Target, a bacterial plasmid stabilization protein: MYKVVLTKQAENFFNLVMKSQPQMGLRISKVIDLLSEEPQCGVPLHGELKGLYKYRVGTYRIIYQISHSKLIITVIDK

Starting antibody Fv, heavy and light chains: VH: EVQLVESGGGLVQPGGSLRLSCAASGFTIKNYDIHWVRQAPGKGLEWVAYIDASDGATSYADSVKGRFTISADTSKNTAYLQMNSLRAEDTAVYYCARRSEDYPRTMEYWGQGTLVTVSS VL: DIQMTQSPSSLSASVGDRVTITCRASQSVRDQLAWYQQKPGKAPKLLIYSTSLLASGVPSRFSGSRSGTDFTLTISSLQPEDFATYYCQQVLYRPTTFGQGTKVEIK

This is the structural model for those sequences.
């Protein structure tokens, strides 16, 4: 299980979602928990984003990476 | 209302080509993965391919890799499956499906299917 | 790839019967398992997601459960409209994979 770390950008956007769409925010949170245990279930990205992964929830996507023992949530966007 | 309508199925000889269309309405395909799932007569469901129209990411089942190409035209809200080098074992009803908004990776909306028959 | 093995391949049952269908994953897929119903000539219909949660509009006679890698779909009192083929699908690992199906027929 990886320790979850959100970038400032990801945290700000996640807090916005939690405020405006709390049910979607909860679903995003559950996906982050899943990714901390099964990070390979996301889709690997290529090109300039090589080394990153994505996982879609509704119209949102979670962009993340694994660094040592951490799951780094880099971006949450539409 | 979310709808998906497949078209382009038909009878084709082995080695031939066919292009299937999946016209979407009630949502914007740019925001969702679109999948193709096929079902041979009297058989079960087999996932074939998906596309994420937002960034063009694609994936294919090993059984069709190199022969099939999935694509999307967001201006027409339509996904396509180009099928080349068709074989008898590709004979199936082809469904397009959209994932659930709330339940990741499940296929909540399905089209009616279009039949592809590969026979000499 | 994750293999999903359903049993039985088919069964015959009467209206009012309790029906149980199983699906075994070749390795853990956690709770990331869906069930679909398909009637002849129709597209599949999502019944259950996340092992046990009912999709919108699905009757409460349908339920799902898990024990390790074994998943069960139960119909508590079979109705005439439930004669169909049922498929499980694991959605944790790529590629997503389906079980081979279980056909429920009228006795």
């Amino acid at each position: 299980m990886y320790k979850v770390v959100l970038t400032k950008q990801a945290e700000n956007f996640f807090n916005l979602v939690m405020k405006s769409q709390p049910q979607m925010g909860l679903r995003i949170s559950k996906v982050i928990d899943l990714l901390s245990e099964e990070p390979q279930c996301g889709v690997p990205l290529h090109g300039e984003l090589k080394g990153l992964y994505k996982y879609r929830v509704g119209t949102y996507r979670i962009i993340y990476q694994i660094s040592h023992s951490k799951l780094i949530i880099t971006v949450i966007d539409k | 209302e979310v709808q998906l309508v497949e078209s382009g199925g038909g009878l084709v000889q082995p080695g031939g080509s066919l292009r299937l269309s999946c016209a979407a309405s009630g949502f914007t395909i740019k925001n969702y993965d679109i999948h193709w799932v096929r079902q041979a007569p009297g058989k079960g469901l087999e996932w074939v391919a998906y596309i994420d129209a937002s960034d063009g990411a694609t994936s294919y089942a090993d059984s069709v890799k190199g022969r099939f190409t999935i694509s999307a035209d967001t201006s027409k809200n339509t996904a396509y499956l180009q099928m080349n080098s068709l074989r008898a074992e590709d004979t199936a009803v082809y469904y397009c499906a959209r994932r659930s908004e709330d339940y990741p990776r499940t296929m909540e909306y399905w089209g009616q299917g279009t039949l592809v028959t590969v026979s000499s | 790839d994750i293999q999903m093995t359903q049993s039985p391949s088919s069964l015959s049952a009467s209206v009012g019967d309790r029906v149980t269908i199983t699906c075994r994953a070749s390795q853990s897929v956690r709770d990331q398992l869906a069930w679909y119903q398909q009637k002849p000539g129709k597209a599949p219909k999502l019944l259950i997601y996340s092992t046990s949660l009912l999709a919108s509009g699905v009757p409460s006679r349908f339920s799902g459960s898990r024990s390790g890698t074994d998943f069960t779909l139960t119909i508590s009192s079979l109705q005439p409209e439930d004669f169909a083929t049922y498929y499980c699908q694991q959605v944790l690992y790529r590629p997503t994979t389906f079980g081979q199906g279980t056909k429920v027929e009228i006795k």

The site on the target pairs a basic stretch, including K54, R56 and R61, with a helical patch bearing L34, E37, E38 and C41. Heavy loops face the former and light loops the latter. Antibody residues are marked heavy or light and numbered sequentially along each chain; unmarked contact partners belong to the target. All structures and binding outcomes here are computational estimates, and none has been measured. Each variant is compared with the parent, the best design so far.

What follows from heavy D to T at position 55, heavy A to S at 57 and light Y to W at 93? Heavy D55 forms salt bridges with K54 and R61, heavy A57 grazes K54, and light Y93 hydrogen-bonds to E38.

Prediction: A large loss, with no reliable pose, so the parent stays. Removing an acid beside basic residues is a plausible cause, though the replacements cannot be separated.

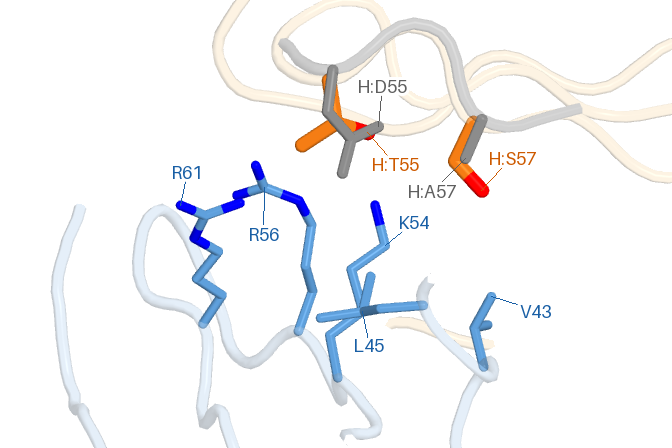
Heavy D to T at 55 and A to S at 57, overlaid on the parent's pose near K54, R56 and R61, with old side chains gray, new ones orange and target residues blue. Only one of the repeated predictions is pictured each time, with dashes for its possible hydrogen bonds; a bond that most other predictions lack is treated as absent in the text.

How about heavy E to T at position 101 with light Q to L at 32? Heavy E101 makes a backbone hydrogen bond with G58, and light Q32 brushes L34 and Y55.

Prediction: Essentially no change, and the parent stands. Heavy T101 keeps the backbone bond, which needs no particular side chain. Light L32 packs against L34, while light Y93 loses its bond to E38, perhaps an even trade.

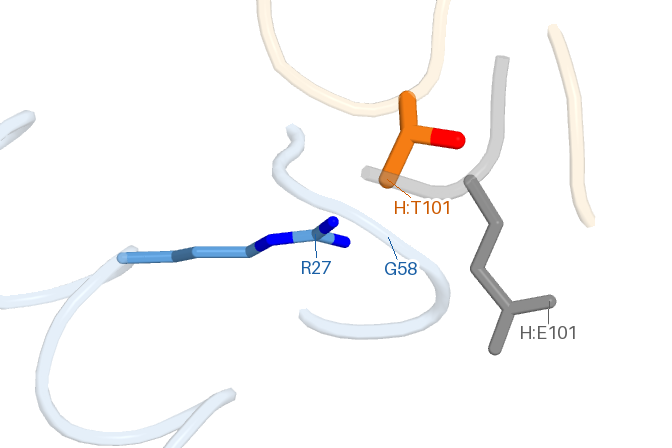
Heavy E to T at 101, with R27 and G58.

Suppose heavy Y goes to L at position 32 and heavy S to D at 54? Heavy Y32 just reaches T59, and heavy S54 hydrogen-bonds to R56.

Prediction: The pair is expected to help, and this variant becomes the parent. Heavy D54 forms a salt bridge with R56, as heavy D55 now does too, while heavy L32 only skims G58. Added negative charge around the arginine is the likelier explanation.

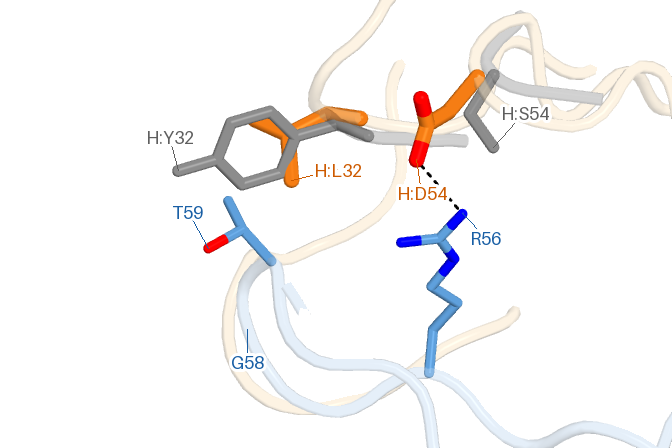
Heavy S to D at 54 and Y to L at 32, near R56, G58 and T59.

What comes of heavy D to W at position 102, heavy R to V at 105 and light R to H at 30? Heavy D102 pairs with R27, heavy R105 hydrogen-bonds to the C41 backbone, and light R30 forms salt bridges with E37 and E38.

Prediction: The variant is far less likely to bind, by the model, and is dropped. No dependable pose emerges. Each replacement gives up a charged side chain with a polar partner, so any could be responsible.

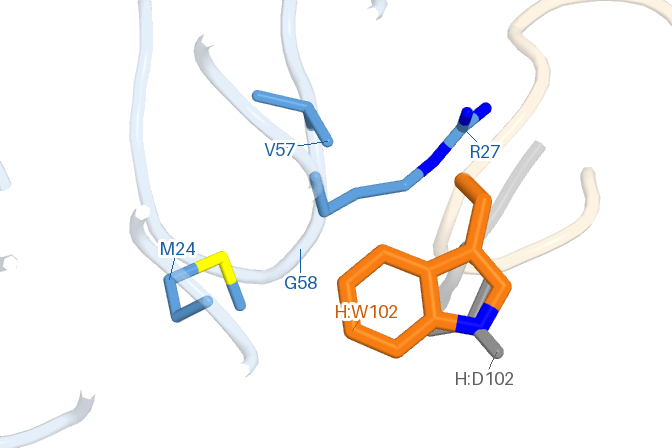
Heavy D to W at 102, among M24, R27, V57 and G58.

And heavy Y to L at position 50 with light L to I at 92? Heavy Y50 lies at the edge of V43 and K54, while light L92 nestles against L34, E38 and C41.

Prediction: These are expected to hurt badly, leaving the parent in place and the pose uncertain. Isoleucine branches closer to the backbone and may fit the patch poorly, or the heavy ring may matter more than its faint contacts suggest.

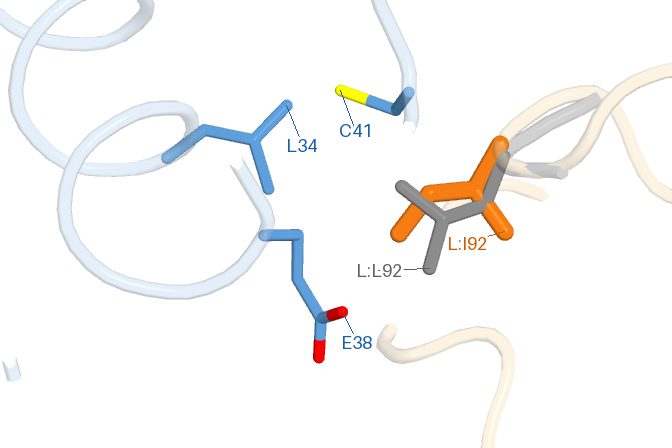
Light L to I at 92, overlaid on the parent's pose beside L34, E38 and C41.

Where do heavy D to T at position 102 and heavy R to I at 105 lead? The old residues engage R27 and the C41 backbone, respectively.

Prediction: To a large loss, with no trustworthy pose; neither is kept. Light R30 is intact this time, which suggests that at least one of these heavy side chains matters in its own right.

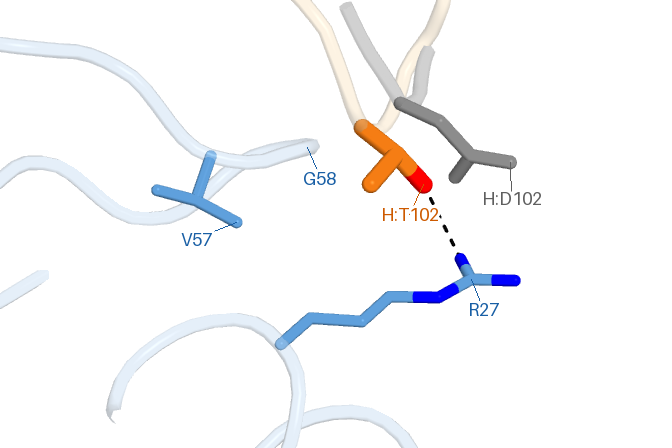
Heavy D to T at 102, near R27, V57 and G58.

What happens with heavy D to R at position 55 and light Q to H at 32? Heavy D55 now pairs with K54, R56 and R61, whereas light Q32 grazes Y55.

Prediction: The variant is predicted to destabilize the complex severely and is set aside. The model cannot place it with confidence. An arginine amid positive charges probably meets repulsion, although the histidine may contribute.

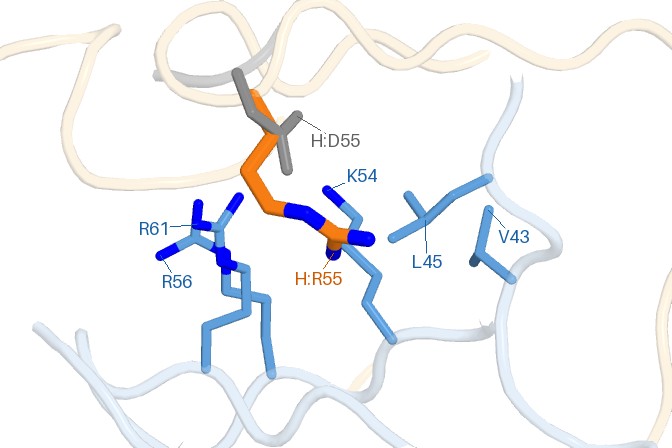
Heavy D to R at 55, overlaid on the parent's pose near K54, R56 and R61.

How does the design respond to heavy D to S at position 54 and heavy R to K at 99? Heavy D54 pairs with R56; heavy R99 sits near that same positive charge and hydrogen-bonds to the G58 backbone.

Prediction: A loss, so the parent remains. Heavy S54 offers R56 only a hydrogen bond, and heavy K99 no longer bonds to G58. Heavy D33 picks up R56, but heavy D55 lets go of it and heavy E101 loses its backbone bond. Both replacements may play a part.

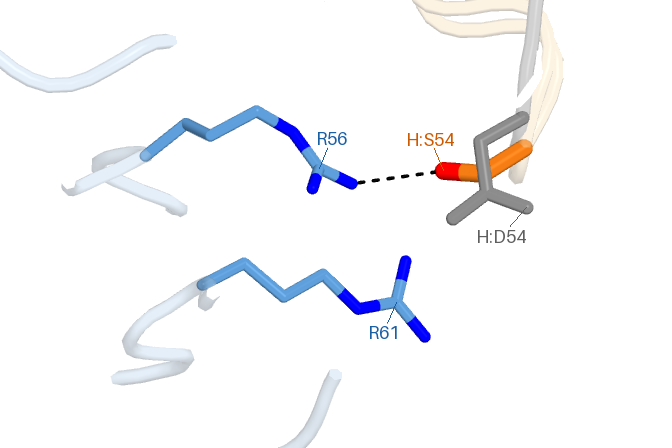
Heavy D to S at 54, with R56 and R61.

What of heavy N to D at position 31 and heavy Y to F at 50? Heavy N31 rests on T59, and heavy Y50 has only glancing contact with V43 and K54.

Prediction: The variant is more likely to bind, by the model, and takes over as parent. Heavy D31 still rests on T59, and heavy F50 packs against V43, though heavy D102 stops packing on R27. Better nonpolar contact or extra negative charge near the basic stretch could account for it.

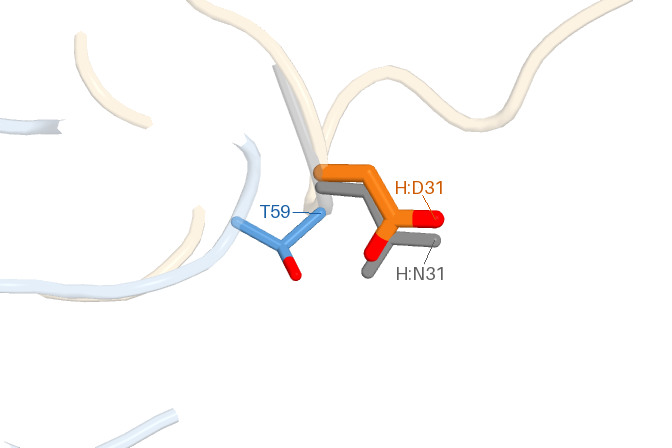
Heavy N to D at 31, beside T59.

Does anything change with light R to K at position 30 and light Y to F at 93? Light R30 pairs with E37 and E38, while light Y93 hydrogen-bonds to E38 and leans on Q40.

Prediction: About level, and the parent is retained. Light K30 keeps the E37 salt bridge and meets L34; light F93 packs against E38 without a hydrogen bond. Preserving the charge and the ring seems to suffice.

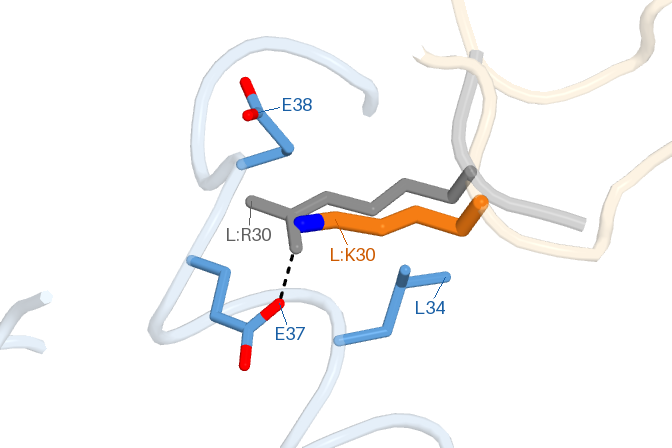
Light R to K at 30, with L34, E37 and E38.

What if light Q to Y at position 32 joins light R to K at 30 and Y to F at 93? Light Q32 skims L34 and Y55, while the other two positions engage E37, E38 and Q40.

Prediction: A large loss, with no settled pose, and nothing is carried forward. The tyrosine is the only difference from the previous variant, so it bears the blame here, perhaps because its ring crowds the space near L34.

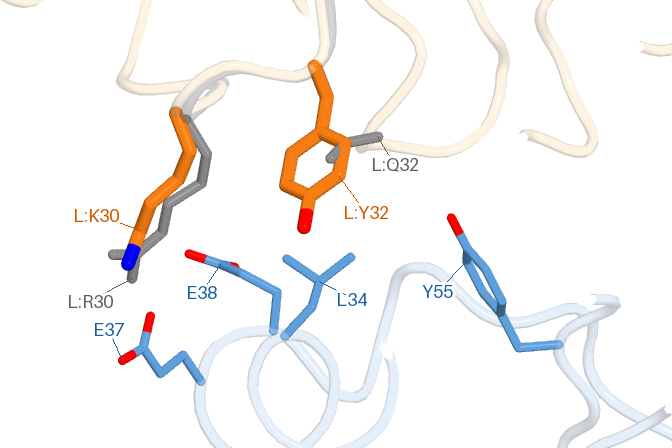
Light R to K at 30 and Q to Y at 32, overlaid on the parent's pose near L34, E37, E38 and Y55.

How do heavy K to T at position 30, A to T at 57 and Y to D at 103 fare? Heavy K30 has no steady partner, heavy A57 brushes V43 and K54, and heavy Y103 brushes Y55.

Prediction: They are expected to hurt and are discarded. Heavy T57 hydrogen-bonds to K54, but heavy T30 and D103 make no lasting contact, and light L92 slips off L34. The tyrosine may have supported the loop, though the contacts leave the cause unclear.

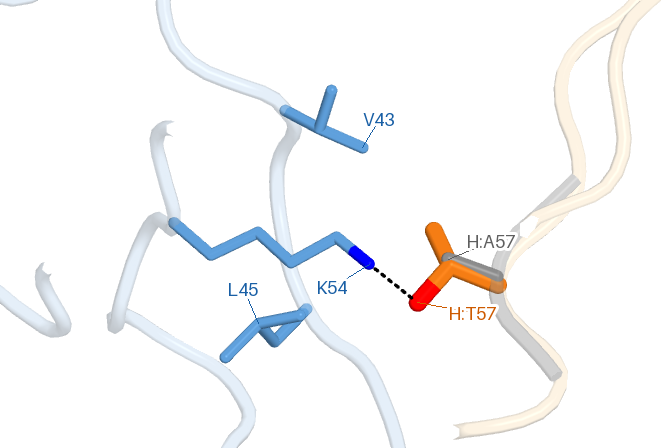
Heavy A to T at 57, near V43, L45 and K54.

What about just light Q to Y at position 32 and Y to F at 93? Light Q32 borders L34 and Y55, and light Y93 contacts E38 and Q40.

Prediction: Far less likely to bind, by the model, with no credible pose; the parent holds. Keeping light R30 brings no rescue, again pointing to the tyrosine at light 32.

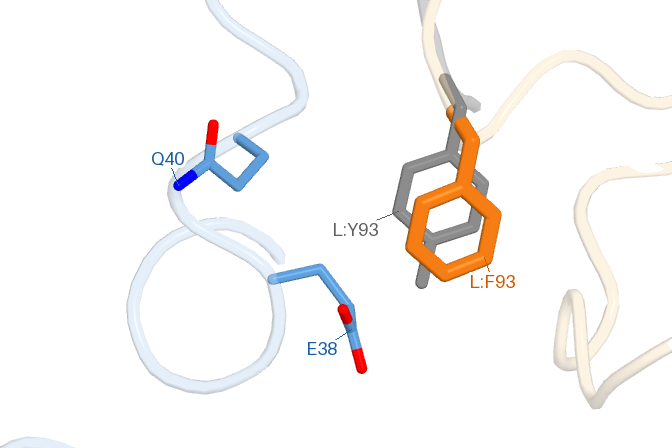
Light Y to F at 93, with E38 and Q40.

What results from heavy D to V at position 55, heavy E to D at 101 and light R to G at 30? Heavy D55 pairs with K54, R56 and R61, heavy E101 bonds to R27 and G58 through its backbone, and light R30 pairs with E37 and E38.

Prediction: The set is predicted to destabilize the complex greatly and is not adopted. The pose shifts. Heavy D101 still holds G58, but heavy V55 only grazes V43, L45 and K54, and light G30 has no stable contact. Heavy D52 also loses R56. Stripping salt bridges from both sides of the site is the probable cause.

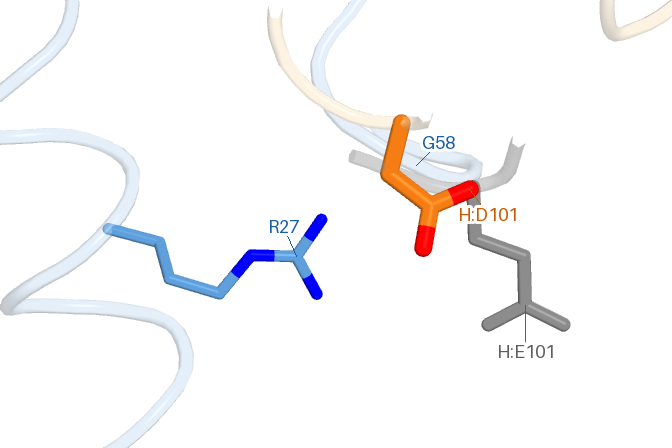
Heavy E to D at 101, with R27 and G58.

How about heavy F to Y at position 50, heavy E to Y at 101 and light R to L at 94? Heavy F50 packs against V43, heavy E101 bonds to R27 and G58, and light R94 bonds to the G42 backbone while lying on V43 and P44.

Prediction: A gain, making this the new parent. Heavy Y101 keeps the G58 bond and packs against M24 and G58. Heavy Y50 and light L94 touch the target only faintly, yet light R30 and Q32 settle onto L34, and light Y93 onto C41. The ring's added packing is a plausible contributor, though no replacement is isolated.

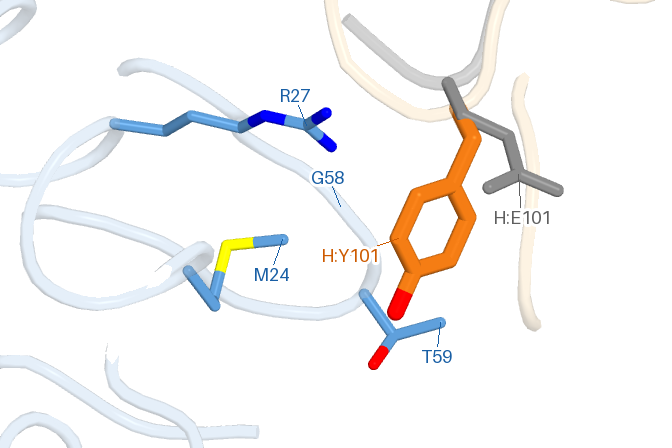
Heavy E to Y at 101, among M24, R27, G58 and T59.

What do heavy Y to N at position 101 and light Y to H at 93 bring? Heavy Y101 covers M24 and G58, while light Y93 hydrogen-bonds to E38 and packs against Q40 and C41.

Prediction: A large loss, so the parent stays. Heavy N101 retains the backbone bond but not the packing, light H93 retains the packing but not the E38 bond, and light R30 leaves L34. Since phenylalanine is tolerated earlier without that E38 bond, the missing heavy ring may matter more.

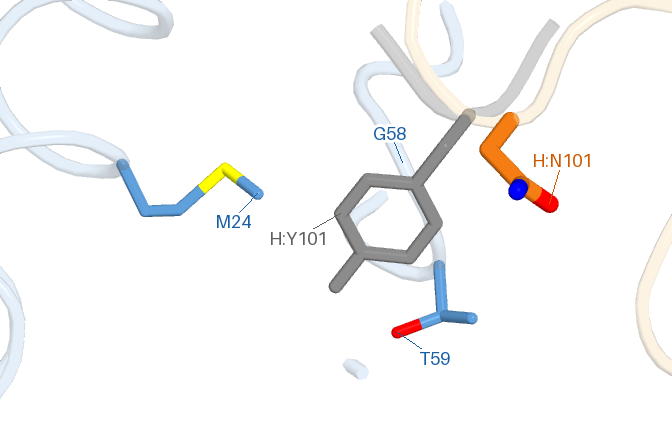
Heavy Y to N at 101, near M24, G58 and T59.

The last parent is the best design overall, with a confidently modelled interface and a large predicted gain over the start. It carries heavy D31, L32, D54 and Y101, plus light L94; heavy 50 is back to tyrosine.

Final sequences: VH: EVQLVESGGGLVQPGGSLRLSCAASGFTIKDLDIHWVRQAPGKGLEWVAYIDADDGATSYADSVKGRFTISADTSKNTAYLQMNSLRAEDTAVYYCARRSYDYPRTMEYWGQGTLVTVSS VL: DIQMTQSPSSLSASVGDRVTITCRASQSVRDQLAWYQQKPGKAPKLLIYSTSLLASGVPSRFSGSRSGTDFTLTISSLQPEDFATYYCQQVLYLPTTFGQGTKVEIK

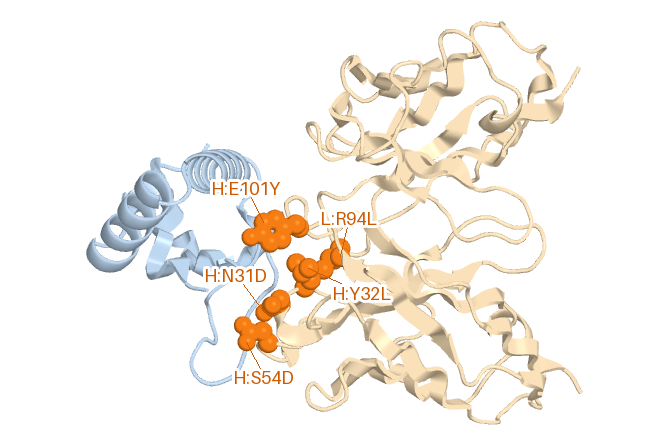
The whole final complex, target pale blue and binder pale orange, with side chains that differ from the start as orange spheres.

For this target, the predictions favor matching charge on both sides of the site. Acids at heavy 52, 54 and 55 meet K54, R56 and R61, while a positive side chain at light 30 meets E37 and E38. Heavy 101 bonds to G58 through its backbone and appears to benefit from a ring reaching M24. The favored designs also keep heavy R99, D102, P104 and R105, an aromatic ring at heavy 50, leucine at light 92, and tyrosine or phenylalanine at light 93.

The clearest thing to avoid is tyrosine at light 32. Giving up the acid at heavy 55, the charge at light 30, or heavy D102 and R105 together also accompanies large predicted losses, although always in variants with several replacements.